# Nanobody variants against a bacterial ABC transporter domain

This site mixes chemistries that usually call for different partners. Glutamates give one part of it a strong negative charge, arginines make another part positive, and leucine, valine and tyrosine side chains form a greasy surface between them. A binder has to answer each charge with its opposite while still covering the nonpolar surface.

The target is an ABC transporter domain-containing protein from Bacteria, and the sequence used may be one domain of it. Domains of this family typically use ATP to power transport across membranes. The binder is a nanobody, a single antibody domain that contacts its target mainly through three loops, CDR1 to CDR3. Every structure here is a model, and every verdict on binding comes from computed interface scores, not experiment.

Target sequence: MKSIRIKDLSFAYQLENPIFTNASLELPFNEITFLKGANGSGKTTLCRILSGLEKRYIGSININNLNFKPFSFTERAKSIIYLKQEPLSNVVAATPEDDLTLWQHGFDKHPNESSSELRKRVMERLRIKDLKDKPFWELSGGQVKRIGLAALLINYDKYWILDEPISGLDNTLIRIFIEILEERKTLGKGCLIISHKEDKILNLIDKSYLIQNEHIEQIARKF

Starting nanobody sequence: QVQLQESGGGLVQAGGSLRLSCAASGSISSIIAMGWYRQAPGKQRELVAVITEFGTKYADSVKGRFTISRDNAKNTVYLQMDSLRPEDTAVYYCNARRVGRSTKQYWGQGTQVTVSS

The two are predicted to dock like this:
């Protein structure tokens, strides 16, 4: 079974203010896992650790029984994709077409032709095809958010780590996101959703954790 | 509201091939997944393959032998079954999943596939 296993994770930016103390959890790639926490509880810090942006932790993180810590960006990108809360923080190229190409292949020399057709279909589904060549500074926050959803859909076979993915979405986009999650469950694929609220997706969640007081504990879903 | 019409079953010798078809009609705009299940005599109905806009899933017993595909213009899914074995003998049912206030499933009438040794 493909998973991320986190064991006895400890981390602090400042020694006197620990973020995590011996935190452990498992993230099966075939389940939708919800991580609940208040602002400042360490949610973004966990995302930074899992995406490889922060490496100064104690404990172990394994992807499919392989130690994650020495992985290059390219090696991590074969298994996981991380969507940050702030829409523009996810942007790495000037236009949506170029950005999605980089999201799809990472650091490959050439996209294959089937990859180009997938990008086209995804853009049509999210109604952003007419934006493909527009500079990001000309796009609204909602349009940039749709491009973030497109990045997930073109990386469908990877595990998704989603930081506050519903925040700032209008009702139409929330419905689209829920449809995407339902479709994903049908294929036996999952994600990590990190948020302070779960009410819109409660019936889709397979497992929940609470991050609080330097610890991460499995909890029952709230009704 | 969603009607599913299957075709393409029959009798085939082991090692042979069949292609099943399932055409969807009615309120099809909200269908997120279509697929095939099968039920052998005395056994539970089991997933064979499912297809969505963004991927496929196969039962382990059919991986590499069966291929699911979709023709969006005809709202039809196909199951290409190659290297058939006697244990593939079953009634094959088309399935569709539709999103609304709650996800609903729709089933076809079933088509018999018989693989002789």
């Amino acid at each position: 079974m493909k998973s991320i296993r986190i064991k006895d994770l400890s981390f602090a930016y400042q020694l006197e203010n620990p973020i995590f103390t011996n935190a452990s959890l498992e993230l099966p790639f075939n389940e939708i896992t919800f991580l609940k926490g208040a602002n400042g509880s360490g949610k973004t810090t966990l995302c930074r650790i899992l995406s490889g942006l922060e490496k100064r932790y104690i404990g172990s993180i394994n992807i499919n029984n392989l130690n994650f810590k020495p992985f290059s960006f390219t090696e991590r990108a074969k298994s996981i994709i991380y969507l940050k809360q702030e829409p523009l923080s996810n942007v790495v190229a000037a236009t949506p077409e170029d950005d999605l190409t980089l999201w799809q292949h990472g650091f490959d020399k050439h996209p294959n032709e089937s990859s180009s057709e997938l990008r086209k279909r995804v853009m049509e589904r999210l109604r952003i095809k007419d934006l493909k060549d527009k500079p990001f500074w000309e796009l609204s926050g909602g349009q940039v958010k749709r491009i973030g959803l497109a990045a997930l859909l073109i990386n469908y076979d990877k595990y998704w780590i989603l930081d506050e993915p519903i925040s700032g979405l209008d009702n139409t986009l929330i419905r689209i996101f829920i449809e995407i999650l339902e479709e994903r469950k049908t294929l036996g694929k999952g994600c990590l959703i990190i948020s302070h609220k779960e009410d819109k997706i409660l019936n889709l969640i397979d497992k929940s954790y609470l991050i609080q007081n330097e610890h991460i504990e499995q909890i029952a879903r709230k009704f | 509201q969603v009607q599913l019409q299957e075709s393409g079953g029959g009798l085939v010798q082991a090692g042979g091939s069949l292609r099943l078809s399932c055409a969807a009609s009615g309120s099809i705009s909200s269908i997120i997944a279509m697929g095939w299940y099968r039920q052998a005599p005395g056994k539970q109905r089991e997933l064979v393959a499912v297809i969505t806009e963004f991927g496929t899933k196969y039962a382990d017993s059919v991986k590499g032998r069966f291929t699911i595909s979709r023709d969006n213009a005809k709202n039809t899914v196909y199951l290409q079954m190659d290297s058939l074995r006697p244990e593939d003998t079953a009634v094959y049912y088309c399935n569709a999943r539709r999103v609304g206030r709650s996800t609903k499933q729709y089933w076809g009438q079933g088509t018999q596939v018989t693989v002789s040794s």

Residue numbers run sequentially along each chain.

## The starting interface

In the starting model, CDR2 does much of the work. Its F54 sits against target residues V122, R125, L153, Y156 and E183, while its neighbour E53 forms a salt bridge with target R125. V50 touches T186, T52 lies against E183 and L187, and K57 also reaches L187. From CDR1, I32 rests on E182 and E183. CDR3 contributes R97, against T186, and T103, which hydrogen-bonds to E182.

## F54 to Y

The first variant carries F to Y at position 54, in CDR2, and it underperforms the starting design in silico. F54 fills a largely nonpolar area around target V122, L153 and Y156, with R125 and E183 at its edges. The model does not place Y54 reliably, so its new contacts cannot be read. Tyrosine keeps the aromatic ring but adds a polar hydroxyl, which may fit poorly in such greasy surroundings. F54 stays.

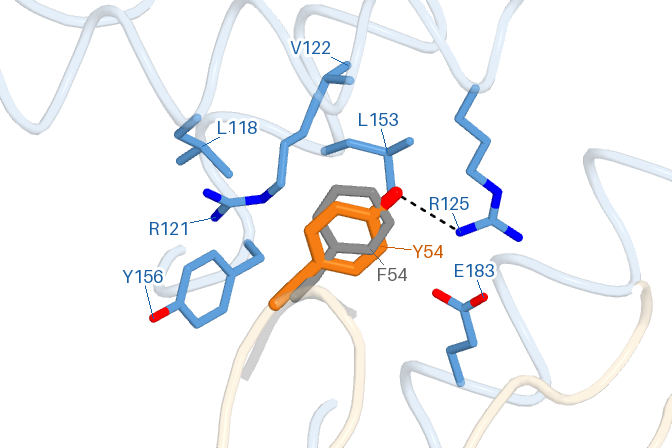
Close-up of F54 to Y, with the old side chain in gray, the new one in orange and target residues in blue, including V122, R125, L153 and Y156. Throughout, dashed lines are the polar contacts of just the one model drawn; the text follows the consensus of the predictions, so the two can differ.

## E53 to R

The mutation E to R at position 53, also in CDR2, underperforms the best design so far, which is still the starting one. E53 pairs with target R125 in a salt bridge. Arginine reverses the charge, so the likely problem is that two positive groups now face each other. The model offers no dependable position for R53 to confirm this.

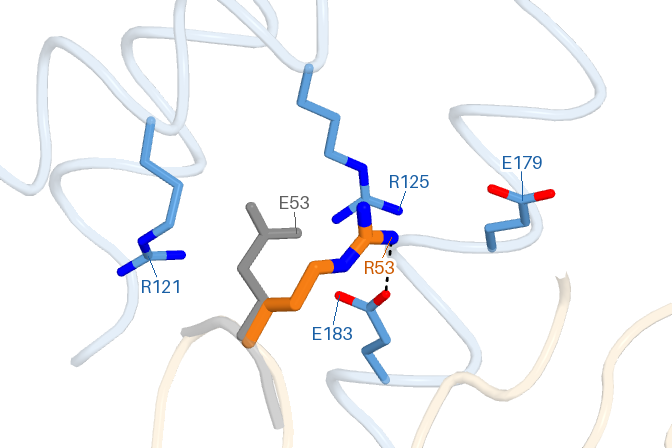
Close-up of E53 to R, with target residues R121, R125, E179 and E183.

## T103 to I

With T to I at position 103, in CDR3, the variant performs about level with the best design so far in silico, and it is not carried forward. T103 hydrogen-bonds to target E182; I103 can only lie against that glutamate. Elsewhere, the binder's R97 gains a hydrogen bond to target T186. That gain may offset the lost one, which would fit the even result.

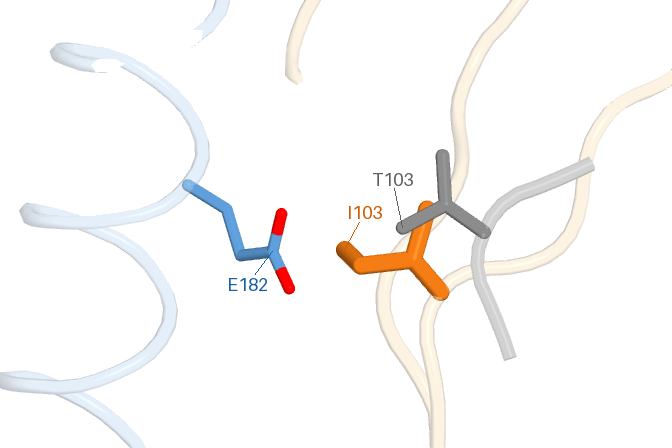
Close-up of T103 to I beside target residue E182.

## T52 to Q

T to Q at position 52, in the middle of CDR2, underperforms in silico. T52 is a small side chain tucked against target E183 and L187. Glutamine is longer and more polar, and probably suits the nonpolar side of L187 less well. Its modelled position is too uncertain to show what it touches, and T52 remains in place.

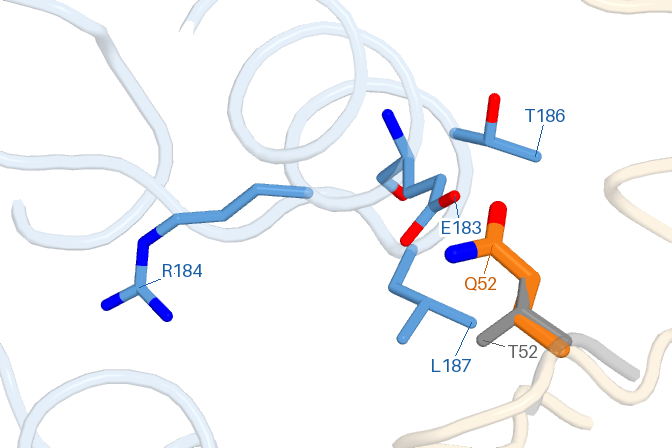
Close-up of T52 to Q, with target residues E183, R184, T186 and L187.

## R97 to G

The next variant has R to G at position 97, near the start of CDR3, and again the best design so far outperforms it in silico. R97 lies against target T186. Glycine has no side chain to make that contact, which is a plausible reason for the loss, although the loop around G97 is not modelled with confidence.

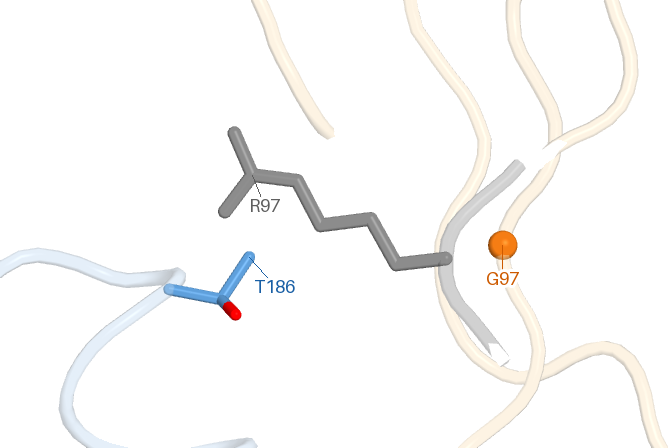
Close-up of R97 to G beside target residue T186.

## E53 to Q

Here E becomes Q at position 53, and the variant underperforms in silico. Glutamine is close to glutamate in size but carries no charge, so it cannot keep the salt bridge to target R125. Together with the weaker E53 to R variant, this suggests that the negative charge itself matters. Q53 has no trustworthy placement.

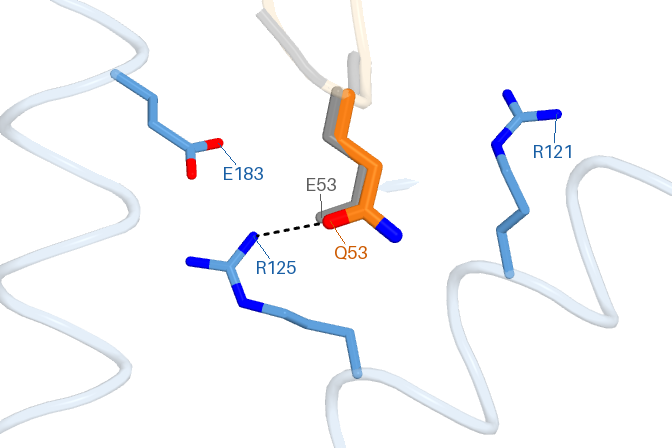
Close-up of E53 to Q, with target residues R121, R125 and E183.

## T56 to P

T to P at position 56, towards the end of CDR2, underperforms the best design so far in silico. T56 only grazes target L187, so losing that touch hardly explains the result. Proline restricts the backbone, and a reshaped loop is one possible cause, but the variant's pose is too unsure to test the idea.

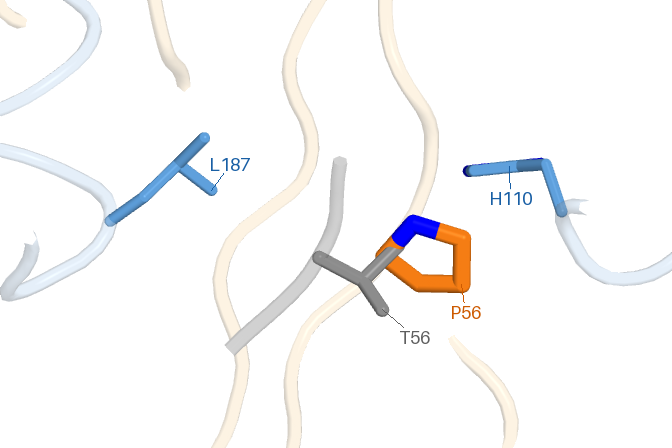
Close-up of T56 to P, with target residues H110 and L187.

## T52 to F with R97 to H

This variant combines T to F at position 52 with R to H at position 97, and the pair underperforms in silico. The mutations replace a small CDR2 residue that touches E183 and L187 and a long, charged CDR3 residue that touches T186. Phenylalanine may be too bulky for position 52, but the two changes cannot be separated, and neither new side chain is placed securely.

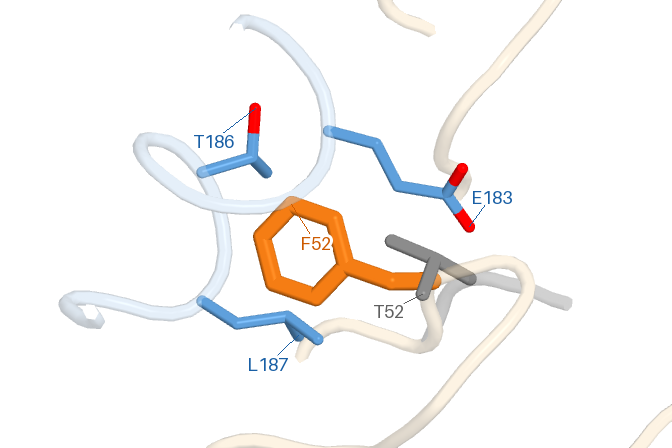
Close-up of T52 to F, laid onto the earlier design's pose, with target residues E183, T186 and L187.

## T52 to V

V replaces T at position 52, and this variant outperforms the starting design in silico, becoming the best design so far. V52 keeps the contacts with target E183 and L187 and adds Y156 and T186. Nearby, V50 now reaches L187 and F54 reaches R121, while T103 loses its hydrogen bond to E182. Valine is about as small as threonine but fully nonpolar, which probably suits L187 and Y156 better.

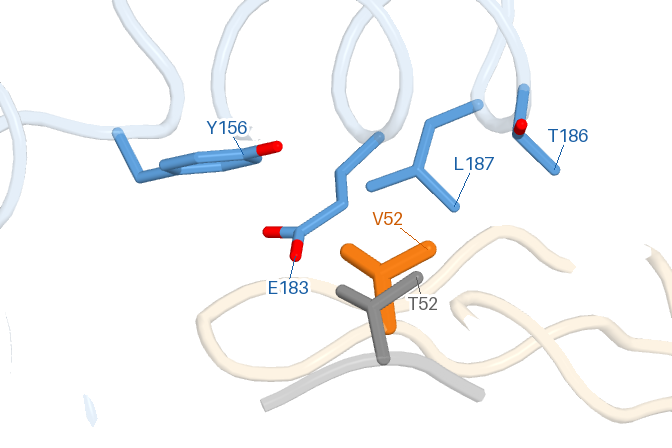
Close-up of T52 to V, with target residues Y156, E183, T186 and L187.

## R101 to G

The mutation R to G at position 101, in CDR3, is added to the V52 design. The variant outperforms it in silico and is carried forward. R101 has no lasting contact with the target, and G101 merely grazes E182. Meanwhile E53 loses its packing against R125. These contacts do not explain the predicted gain.

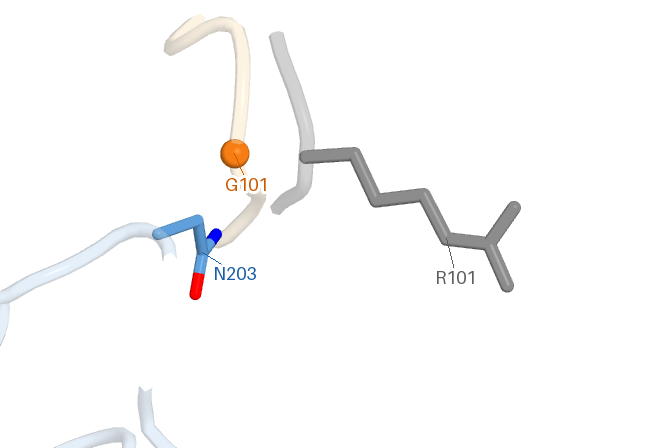
Close-up of R101 to G, with target residue N203.

## G55 to F

G to F at position 55, at the turn of CDR2, underperforms by a large margin in silico. G55 lightly touches target Y156 and L187. Greasy neighbours might seem to invite an aromatic ring, but phenylalanine is far larger than glycine and may not fit without disturbing the loop. The model gives F55 no settled position, and G55 is kept.

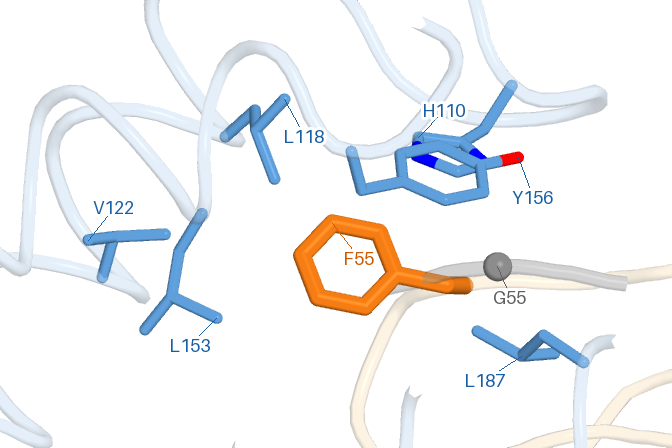
Close-up of G55 to F, with target residues H110, L118, V122, L153, Y156 and L187.

## R97 to K with V99 to K

Two CDR3 mutations arrive together, R to K at position 97 and V to K at position 99. The pair outperforms the best design so far in silico and takes its place. K97 keeps only a light touch on target T186, where R97 packed more fully. V99 merely brushed E179 and E182, whereas K99 forms a salt bridge with E179. E53 regains its packing on R125, and the backbone of G101 hydrogen-bonds to E182. The new pairing of opposite charges is a likely contributor, but the variant does not isolate either lysine.

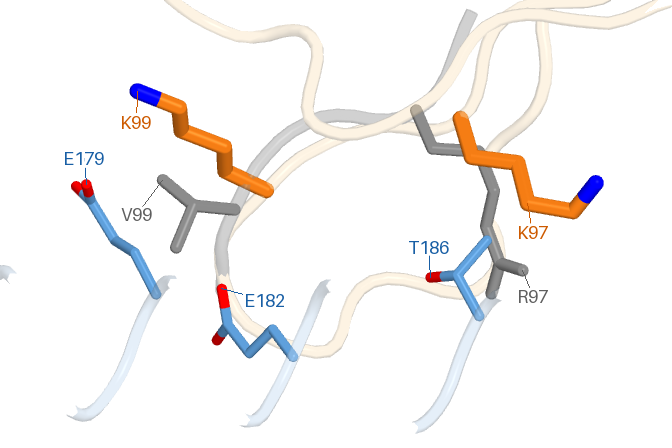
Close-up of V99 to K and R97 to K, with target residues E179, E182 and T186.

## I32 to L

I to L at position 32, in CDR1, outperforms the double-lysine design in silico and becomes the best design so far. In that design I32 sits against target E179, E182 and E183; L32 keeps the last two and gives up E179. E53 also loses its packing on R125. Leucine is the same size as isoleucine but differently branched, and the contacts, fewer rather than more, do not show why it is favored.

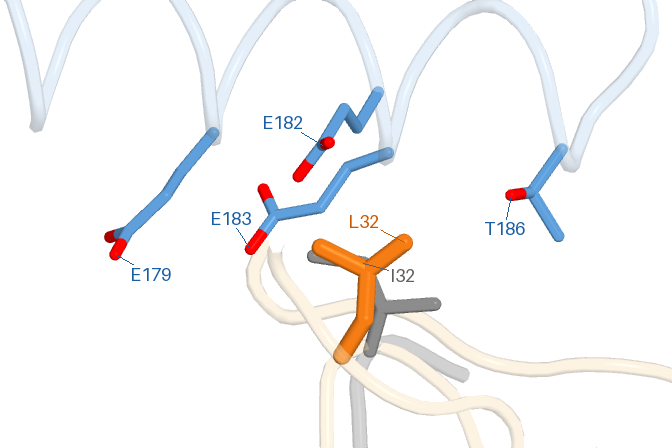
Close-up of I32 to L, with target residues E179, E182, E183 and T186.

## I28 to T with G55 to F

This variant joins I to T at position 28, in CDR1, with G to F at position 55, and it falls far behind the best design so far in silico. Neither I28 nor T28 holds a steady target contact. F55 is now placed, and it covers L118, L153, Y156 and L187. In exchange, E53 loses its salt bridge with R125 and its backbone hydrogen bond to R121, keeping only packing on R125, and F54 leaves L153. The bulky ring probably displaces better-matched neighbours, though the pair alone cannot apportion the blame.

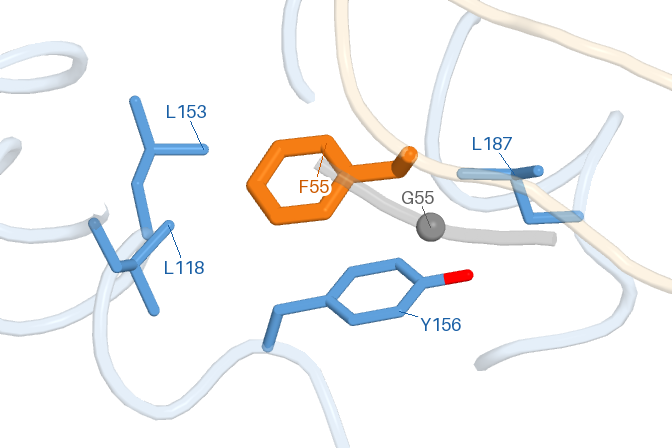
Close-up of G55 to F in the double variant, with target residues L118, L153, Y156 and L187.

## G55 to F on the L32 design

G to F at position 55 now stands alone on the same best design, and it too underperforms by a large margin in silico. F55 finds the same four target residues, and the same E53 and F54 contacts disappear. So F55 is enough to cause a large predicted loss without T28. Its added greasy contact apparently does not repay the lost charge pairing.

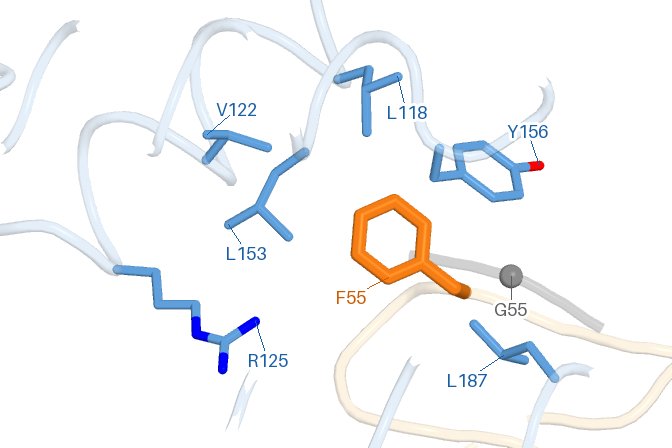
Close-up of G55 to F alone, with target residues L118, V122, R125, L153, Y156 and L187.

## L32 to G with F54 to L

L to G at position 32 and F to L at position 54 are tried together, and the variant underperforms in silico. G32 loses L32's contact with E182 and E183. L54 keeps L153 and Y156, and gains L187 and E183, including a backbone hydrogen bond to E183, but gives up L118, R121, V122 and R125. V50 gains T186 and E53 packs on R125, yet K99 loses its salt bridge with E179. Both mutations remove nonpolar bulk, a plausible reason for the result, but their shares cannot be told apart.

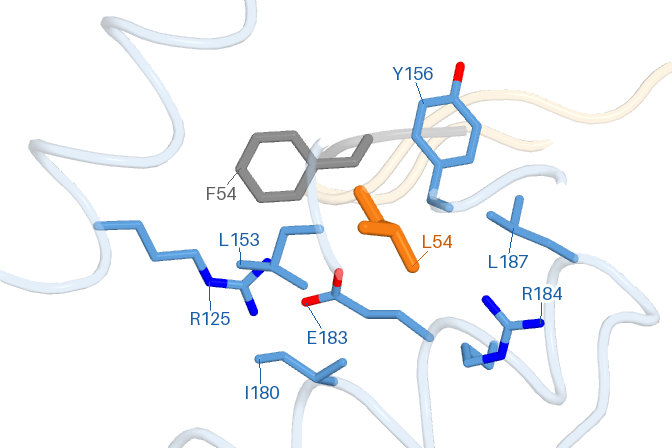
Close-up of F54 to L, with target residues including R125, L153, Y156, E183 and L187.

## R98 to L

R to L at position 98, in CDR3, leaves the variant about level with the best design so far in silico, so R98 is retained. Neither side chain holds a steady contact with the target, which fits the lack of change.

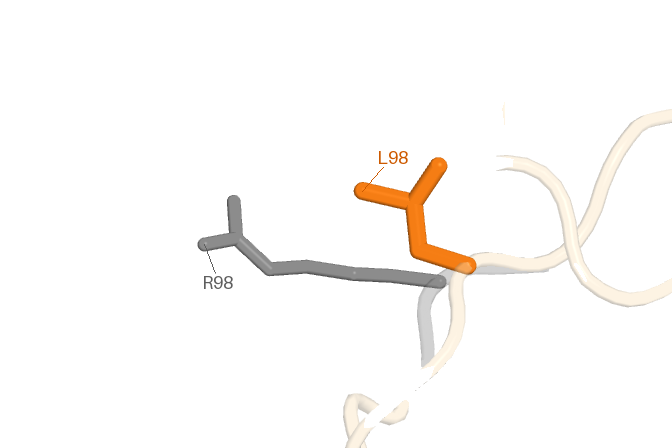
Close-up of R98 to L, where no target residue is close enough to be drawn.

## The best design overall

The best design is the one that carries L32, V52, K97, K99 and G101, and it is predicted to outperform the starting nanobody by a large margin.

Best nanobody sequence: QVQLQESGGGLVQAGGSLRLSCAASGSISSILAMGWYRQAPGKQRELVAVIVEFGTKYADSVKGRFTISRDNAKNTVYLQMDSLRPEDTAVYYCNAKRKGGSTKQYWGQGTQVTVSS

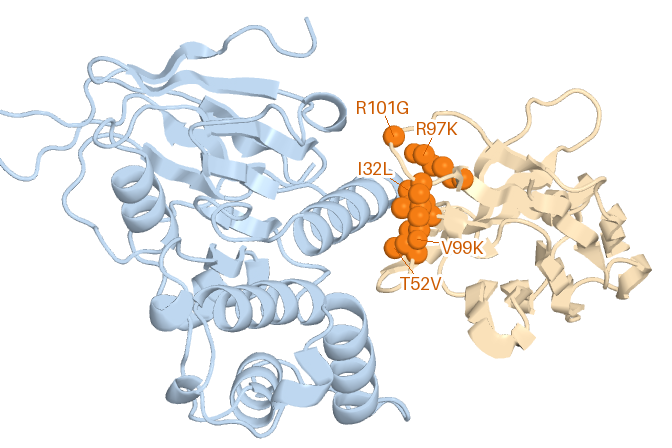
The whole complex, with the target in pale blue, the binder in pale orange and the side chains that differ from the start as orange spheres.

## What this target wants from a binder

The predictions favor a CDR2 that combines charge with compact, greasy contact. Position 53 wants a negative charge to pair with target R125, since both neutral glutamine and positive arginine do worse. Position 54 favors phenylalanine against L118, V122, L153 and Y156: tyrosine does worse alone, and leucine does worse alongside a second mutation. Position 52 favors small, nonpolar valine over threonine and glutamine; phenylalanine also fails there, but only in a pair.

Position 55 should stay glycine, because phenylalanine brings a large predicted loss even when it gains contacts. Proline at position 56 is also best avoided.

Around the target's glutamates, leucine is favored at position 32 and glycine at position 101, though the contacts explain neither preference. Lysine at position 99 offers a sensible charge partner for E179, but its benefit is known only together with K97. At position 97, glycine is unfavorable. Positions 98 and 103 tolerate the one change tried at each.

The broader lesson is that extra contact is not enough: a new side chain should add to the charge pairs and nonpolar packing already in place, not displace them.